A phenylalanine juts from a helix of the target, ribonuclease P protein component, beside a hydrophobic patch of strands rimmed with lysines and arginines.

Target sequence: MKNYLRFPRNHRLITKAEFKYVFDKASKINQKHFLILFRPNQKQHARIGIIVGKRFVNSAVTRNQIRRVIRDSFRLNQKNLSGWDIVVITRLQCDTLSKEKIREGINSLWKKLLMQHPNFSLS

Starting minibinder, 88 residues: GPSLYEEVASKLDRNPELQSRMLSYIKNGEYAEALAAFLAVLFDDDDGDEDSDFFDFDFDEIFDKVADVVVEYFRKKFGIDDDEEESD

Predicted structure:
Amino acid sequence: MKNYLRFPRNHRLITKAEFKYVFDKASKINQKHFLILFRPNQKQHARIGIIVGKRFVNSAVTRNQIRRVIRDSFRLNQKNLSGWDIVVITRLQCDTLSKEKIREGINSLWKKLLMQHPNFSLS
Amino acid sequence: GPSLYEEVASKLDRNPELQSRMLSYIKNGEYAEALAAFLAVLFDDDDGDEDSDFFDFDFDEIFDKVADVVVEYFRKKFGIDDDEEESD
Repeated sequence: MKNYLRFPRNHRLITKAEFKYVFDKASKINQKHFLILFRPNQKQHARIGIIVGKRFVNSAVTRNQIRRVIRDSFRLNQKNLSGWDIVVITRLQCDTLSKEKIREGINSLWKKLLMQHPNFSLS
Repeated sequence: GPSLYEEVASKLDRNPELQSRMLSYIKNGEYAEALAAFLAVLFDDDDGDEDSDFFDFDFDEIFDKVADVVVEYFRKKFGIDDDEEESD
């Protein structure tokens, strides 16, 4: 039973090479406020990178809030996302969303990824 | 060496397929997609093997700097309006 999921460093995309791996041959799912790029990683867990550009979200406080909401959603869903490297990129008007709308948008993207690849994840 | 603009312009001039795809994204207001496509090429070309120099790499900062230059390039070369600035 999991009531608290850790977000260890090896579940994060950190280096240029790790981001390049995803950018090079990613599948994509678009929404109004978020883009996800994702690619199989052949690992027993998911990894995430988050890009919140200043061009779309001027306030550092708001950027950190968006990152936190996305990370929390990933952490709660990462078992189901196992085997995917994922980069989340904010889009225009993302800074106008409430925490609840950010969470709903990201959760919808996870659901969409899983529905498009129903037999991928290791159960 | 060359400025960031000159480096971006050189890469786009050498890759007309990427340039065309990015132009299509930009005309549709899909700037994040355009930048992701460009970054895949940028990260692949120069230092195929990234050293410790990219530890603590601030991807938000790089994304913003590249975004500014890409917008400038396409504005100068194709006359694209900058819809992201919410003019008016």

That phenylalanine is the target's Phe23, and the binder's third helix covers it with Leu39, Ala40 and Phe43. All structures and binding effects here are computed estimates, awaiting confirmation by experiment. Every substitution is in the binder, and each mutant is compared with the parent, the best design so far.

Binding is evaluated for lysine in place of Gly48, which is predicted neither to help nor to hurt. Neither residue makes lasting contact with the target from this third-helix position. A tie leaves the parent unchanged.

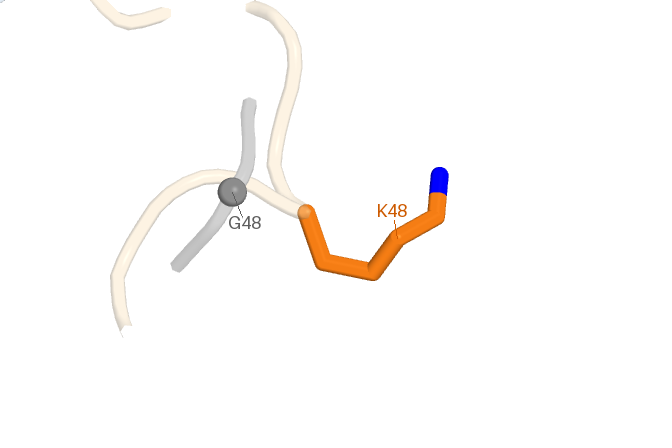
Lysine in place of Gly48, with old in gray, new in orange and no target residue (otherwise blue) near enough to draw. Only one of the repeated predictions is pictured each time, with dashes for its possible hydrogen bonds; the description keeps to bonds found in a majority of the models.

Asparagine in place of Asp44, with tyrosine in place of Glu84, renders predicted binding neither stronger nor weaker. In the parent, Asp44 rests against target Lys20 and Glu84 pairs with target Arg55. The mutant cannot be placed reliably, so its contacts are unknown.

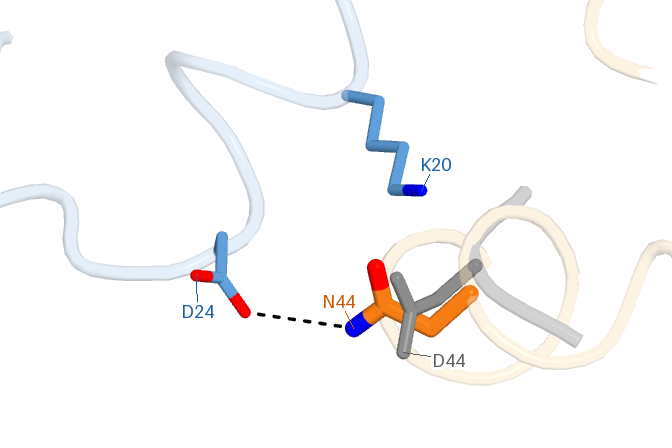
Asparagine in place of Asp44, with target Lys20 and Asp24.

What aspartate in place of Glu30, tyrosine in place of Ala32 and proline in place of Glu33 do is reduce predicted binding. The parent's Glu33 touches target Leu35 and forms a salt bridge with target Arg91. Proline might disturb the third helix, or tyrosine crowd the interface, but the new pose is uncertain.

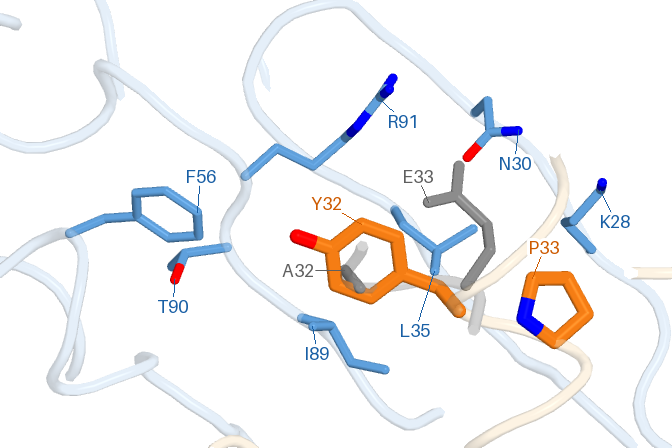
Tyrosine and proline in place of Ala32 and Glu33, with target Leu35, Ile89 and Arg91.

Taken together, methionine in place of Glu50, tryptophan in place of Asp60 and leucine in place of Glu84 appear to disfavor modelled binding. Asp60, on the fourth helix, pairs with target Arg67 and hydrogen-bonds to the backbone of target Val52. Losing that acid is a plausible cause, though it is not tested alone and no dependable pose emerges.

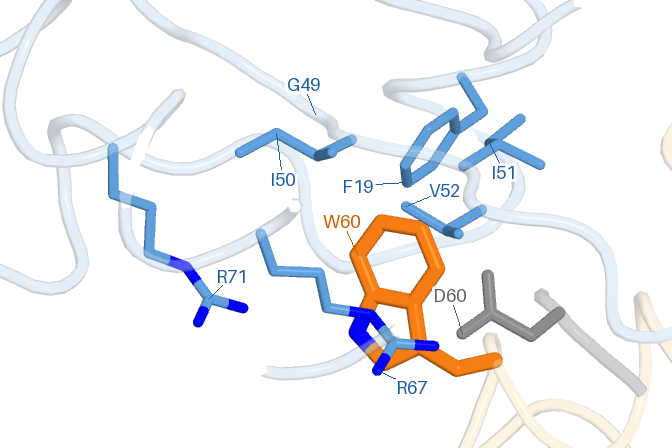
Tryptophan in place of Asp60, with target Ile51, Val52 and Arg67.

Binding is evaluated for arginine in place of Glu33 and leucine in place of Val71, which are predicted to hurt it. The parent's Val71 only grazes target Arg55, while Glu33 pairs with target Arg91. Reversing that charge could bring repulsion, although the mutant's geometry is unresolved.

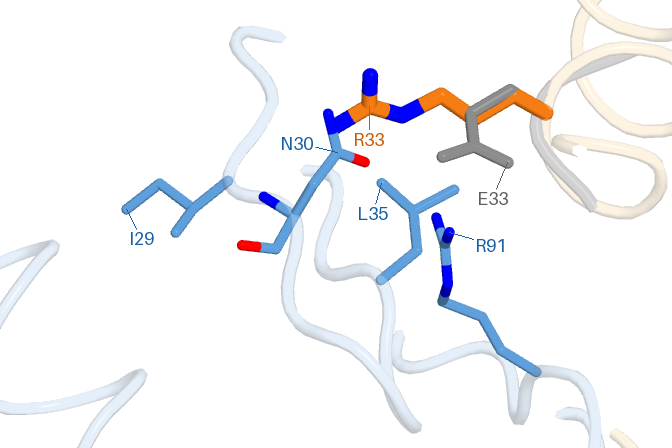
Arginine in place of Glu33, with target Leu35 and Arg91.

Histidine in place of Tyr31, with asparagine in place of Asp64, leaves the binder about as potent in prediction. His31 settles against target Phe56. Asn64 keeps the backbone hydrogen bond to target Lys54 but loses that to Arg55, and packing shifts elsewhere. Gains and losses may cancel.

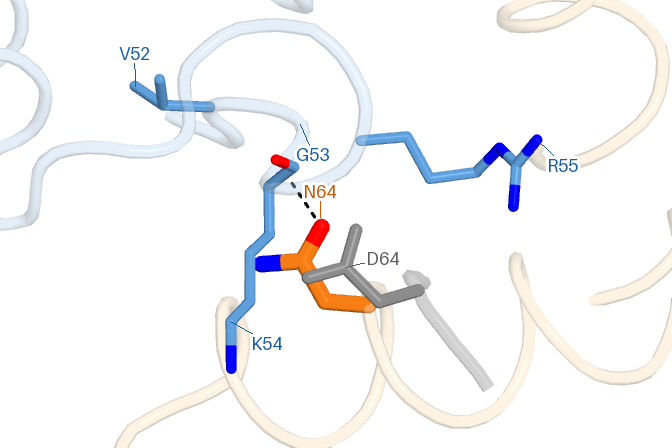
Asparagine in place of Asp64, with target Gly53, Lys54 and Arg55.

What phenylalanine in place of Tyr31, glutamine in place of Glu33 and tyrosine in place of Ala36 do, basically, is leave computed binding as it was. Gln33 still touches target Leu35 but gives up the salt bridge to Arg91. New packing, of Phe31 against target Arg55 and Tyr36 against target Leu37, may compensate.

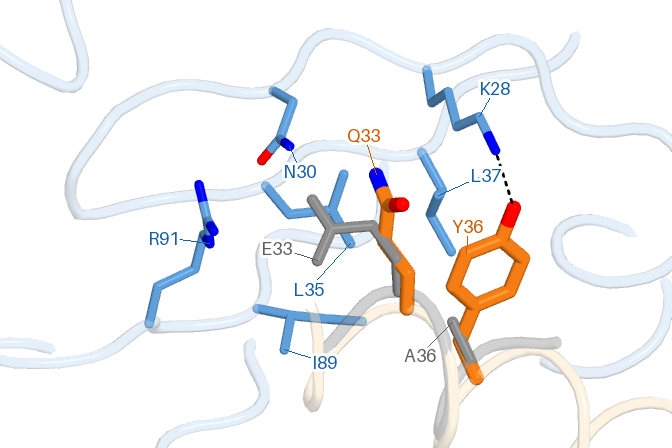
Tyrosine and glutamine in place of Ala36 and Glu33, with target Leu35, Leu37 and Arg91.

Taken on its own, glutamine in place of Asp64 appears to disfavor predicted binding. Asp64 hydrogen-bonds to the target's loop backbone at Lys54 and Arg55. The new pose is unreliable, but the earlier tolerance of asparagine suggests that added length matters more than lost charge.

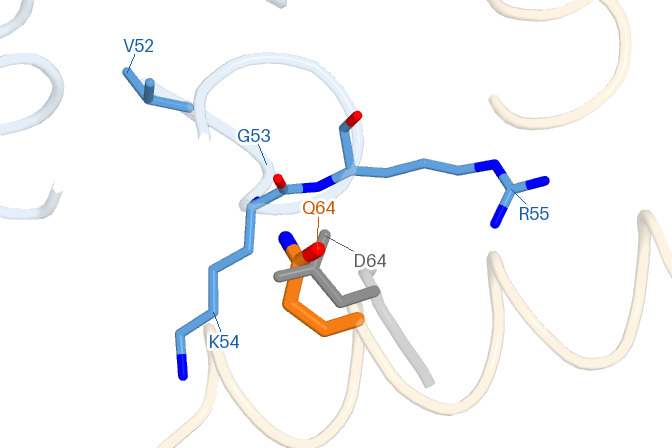
Glutamine in place of Asp64, with target Gly53, Lys54 and Arg55.

Binding is evaluated for tryptophan in place of Phe63, which is predicted to help. This fourth-helix ring stays against target Ile51 and Ile89 while leaving Phe56, and binder Ala36 now meets target Phe23. The broader indole may fill the space over the hydrophobic strands better. This mutant becomes the parent.

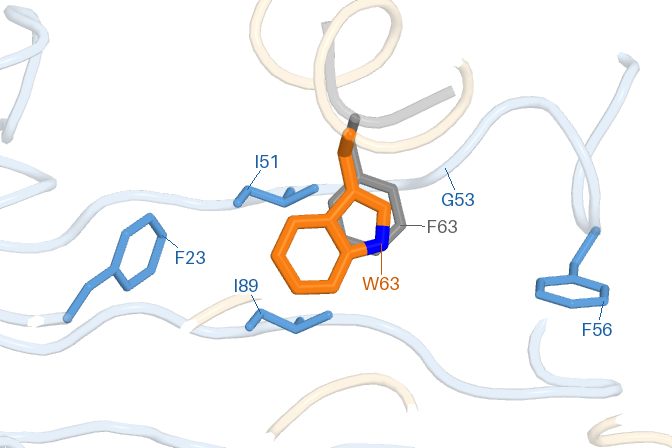
Tryptophan in place of Phe63, with target Ile51, Phe56 and Ile89.

Tyrosine in place of Ala36, glutamine in place of Asp49 and methionine in place of Trp63 render the binder less potent in prediction. The parent's Ala36 touches target Phe23, while Asp49 has no regular partner. Removing the indole from target Ile51 and Ile89 is a likely cost, though no trustworthy pose confirms it.

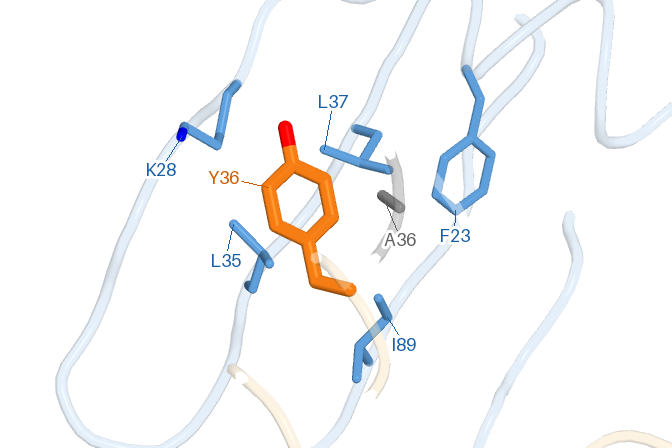
Tyrosine in place of Ala36, with target Phe23, Leu37 and Ile89.

What histidine in place of Glu61 and glutamine in place of Asp64 do is lower computed affinity. His61 loses a glancing touch with target Lys54. Gln64 still bonds to the target backbone at Lys54 but lets go of Gly53 and Arg55, again suggesting that glutamine is too long for this loop.

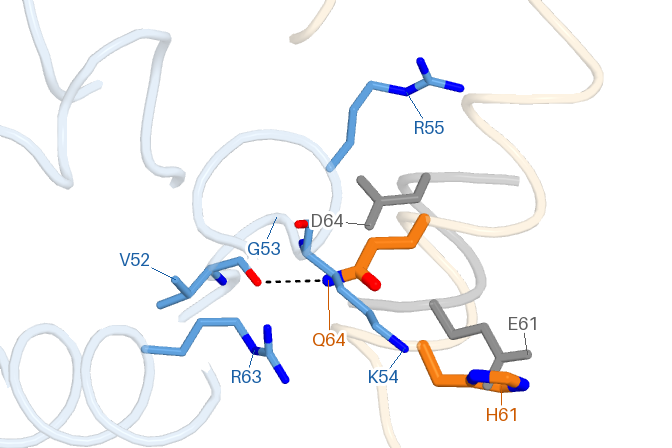
Histidine and glutamine in place of Glu61 and Asp64, with target Gly53, Lys54 and Arg55.

Taken together, valine in place of Phe43 and threonine in place of Glu85 appear to disfavor modelled binding. Phe43 spans the target's Lys16, Phe19, Lys20 and Phe23, whereas Glu85 merely brushes target Leu92. Valine is probably too small to cover that helix face, although the mutant's placement is uncertain.

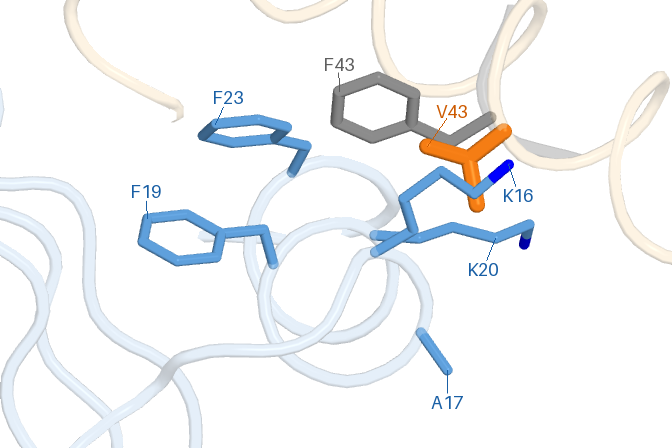
Valine in place of Phe43, with target Lys16, Phe19, Lys20 and Phe23.

Binding is evaluated for methionine in place of Phe59, glutamate in place of Asp60 and methionine in place of Glu86, which are predicted to help greatly. Where Phe59 lies against target Thr15, Lys16 and Phe19, flexible Met59 reaches Phe19, Phe23 and Ile51, and binder Phe57 takes up target Thr15 and Phe19. Glu60 keeps the bonds to target Val52 and Arg67 and adds packing against Ile51. Met86 has no lasting partner. Better hydrophobic filling may explain the gain, but no substitution can claim it alone. All three pass into the new parent.

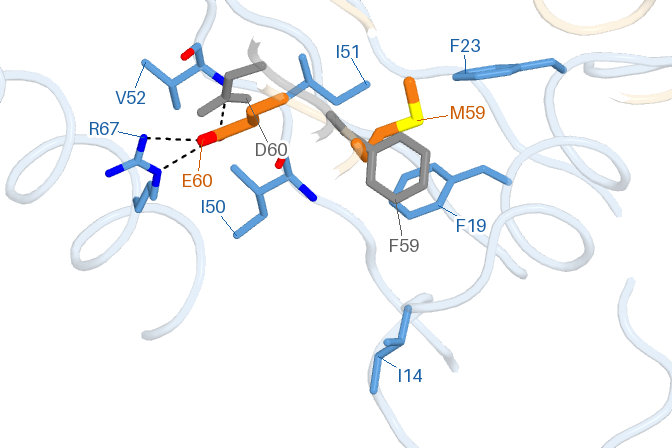
Methionine and glutamate in place of Phe59 and Asp60, with target Phe19, Phe23, Ile51 and Arg67.

Tyrosine in place of Phe57, with asparagine in place of Ser87, renders expected binding neither tighter nor looser. Phe57, in a binder loop, lies against target Ile14, Thr15, Lys16 and Phe19. Tyr57 holds none of these, and position 87 stays unengaged. Binder Met59 and Ile62 pick up target Lys16, perhaps offsetting the loss.

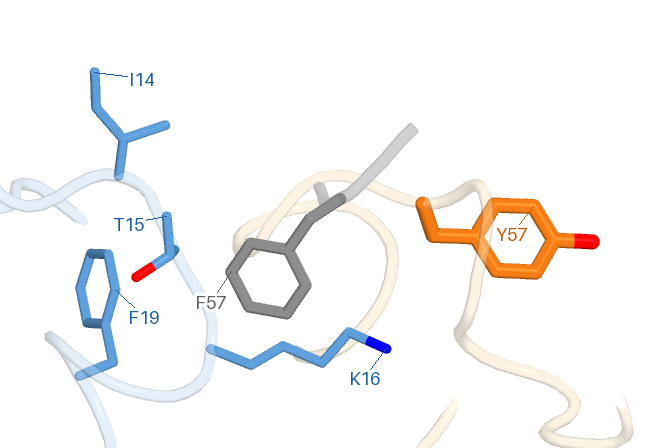
Tyrosine in place of Phe57, with target Ile14, Thr15, Lys16 and Phe19.

What leucine in place of Tyr31, lysine in place of Asp44 and tyrosine in place of Phe57 do is leave predicted binding about level. Position 31 still skims target Arg55, Lys44 forfeits the salt bridge to target Lys20, and Tyr57 again disengages. The contacts do not readily explain why this costs so little.

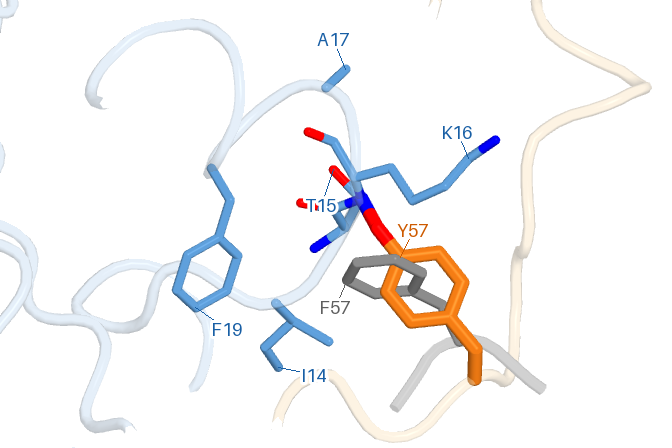
Tyrosine in place of Phe57, with target Thr15, Lys16, Ala17 and Phe19.

Taken together, serine in place of Ala40 and tyrosine in place of Phe57 appear neutral for computed binding. Ser40 stays against target Phe23 and hydrogen-bonds to target Asp24, while Tyr57 again comes away. A small polar residue thus seems acceptable at position 40.

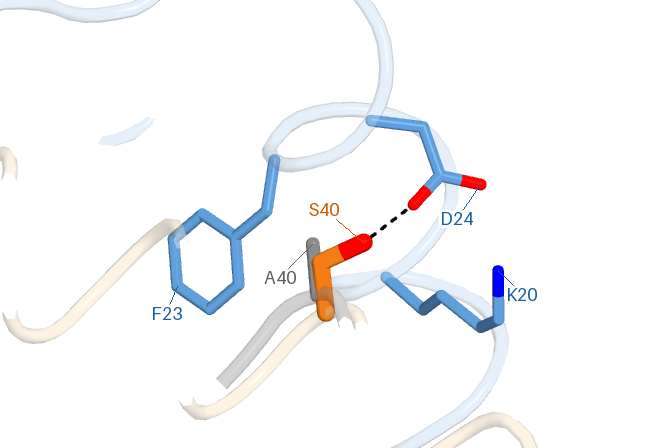
Serine in place of Ala40, with target Lys20, Phe23 and Asp24.

Binding is evaluated for aspartate in place of Glu30 and valine in place of Ala36, which are predicted to help. The shorter loop acid switches its salt bridge from target Lys28 to Arg91. Val36 keeps target Phe23 and also reaches Leu37, plausibly filling a hydrophobic gap. Either could contribute, and both are carried forward.

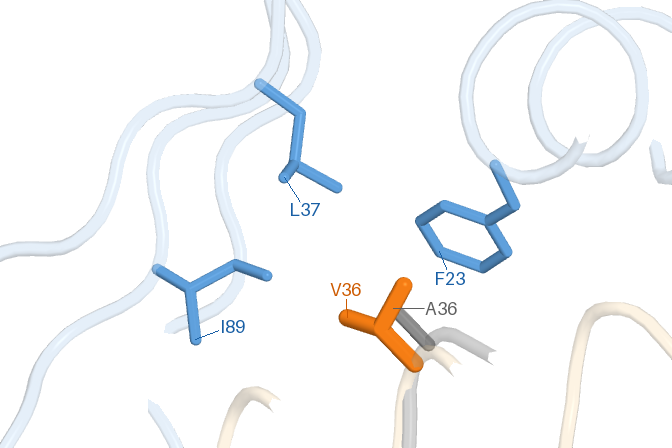
Valine in place of Ala36, with target Phe23, Leu37 and Ile89.

Threonine in place of Val36 renders the binder less potent in prediction. Thr36 retains target Leu37 but loses Phe23, and a salt bridge from binder Glu33 to target Arg91 does not rescue it. Threonine has nearly valine's shape, with a hydroxyl for one methyl, so this spot probably prefers nonpolar contact.

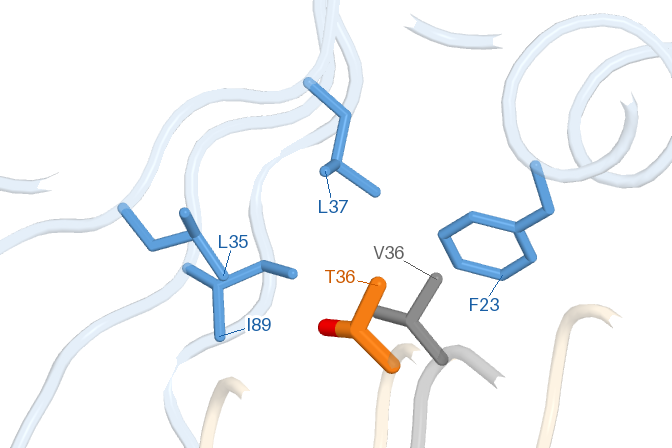
Threonine in place of Val36, with target Phe23 and Leu37.

What methionine in place of Ala40 and glutamate in place of Phe55 do is reduce expected binding. Met40 still touches target Phe23, and position 55 remains without a steady partner, but binder Asp44 loses its packing against target Lys20. Methionine may be too bulky where alanine and serine fit, though Glu55 could also contribute.

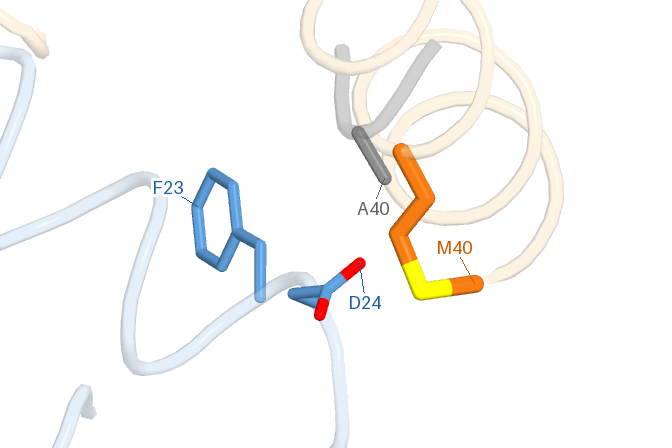
Methionine in place of Ala40, with target Phe23 and Asp24.

The best design overall carries Asp30, Val36, Met59, Glu60, Trp63 and Met86. Its interface is modelled with confidence, and it is predicted to bind far better than the start.

Final sequence: GPSLYEEVASKLDRNPELQSRMLSYIKNGDYAEALVAFLAVLFDDDDGDEDSDFFDFDMEEIWDKVADVVVEYFRKKFGIDDDEEMSD

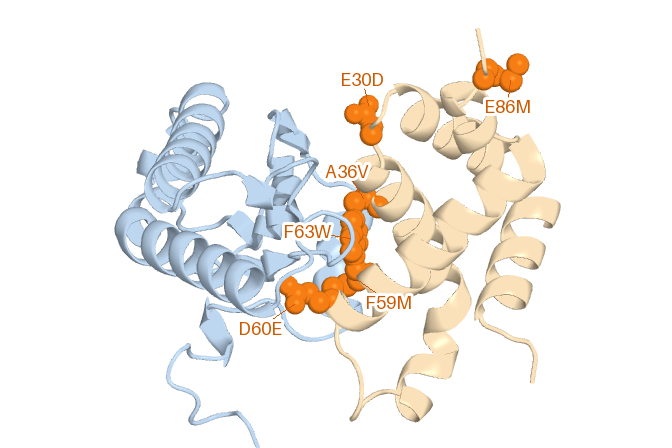
The final complex, with the target pale blue, the binder pale orange and side chains that differ from the start as orange spheres.

The predictions favor a closely fitted hydrophobic center. Around target Phe23, the binder's third helix does best with nonpolar valine at 36, a small residue at 40 and, apparently, a large ring at 43, alongside the untested Leu39. From the fourth helix, Trp63 covers target Ile51 and Ile89, while Met59, favored in company with Glu60, links target Phe19, Phe23 and Ile51.

At the rim, the predictions favor an acid at 60 for target Arg67 and the Val52 backbone, and a short hydrogen-bond acceptor at 64 for the target's Lys54 loop. Other acids complement the target's Lys20, Lys28, Arg55 and Arg91, though some of these pairings seem dispensable. The clearest things to avoid in the binder are glutamine at 64 and threonine at 36. Combined substitutions also caution against proline or arginine at 33, bulk at 40, tryptophan at 60, and removing the rings at 43 and 63.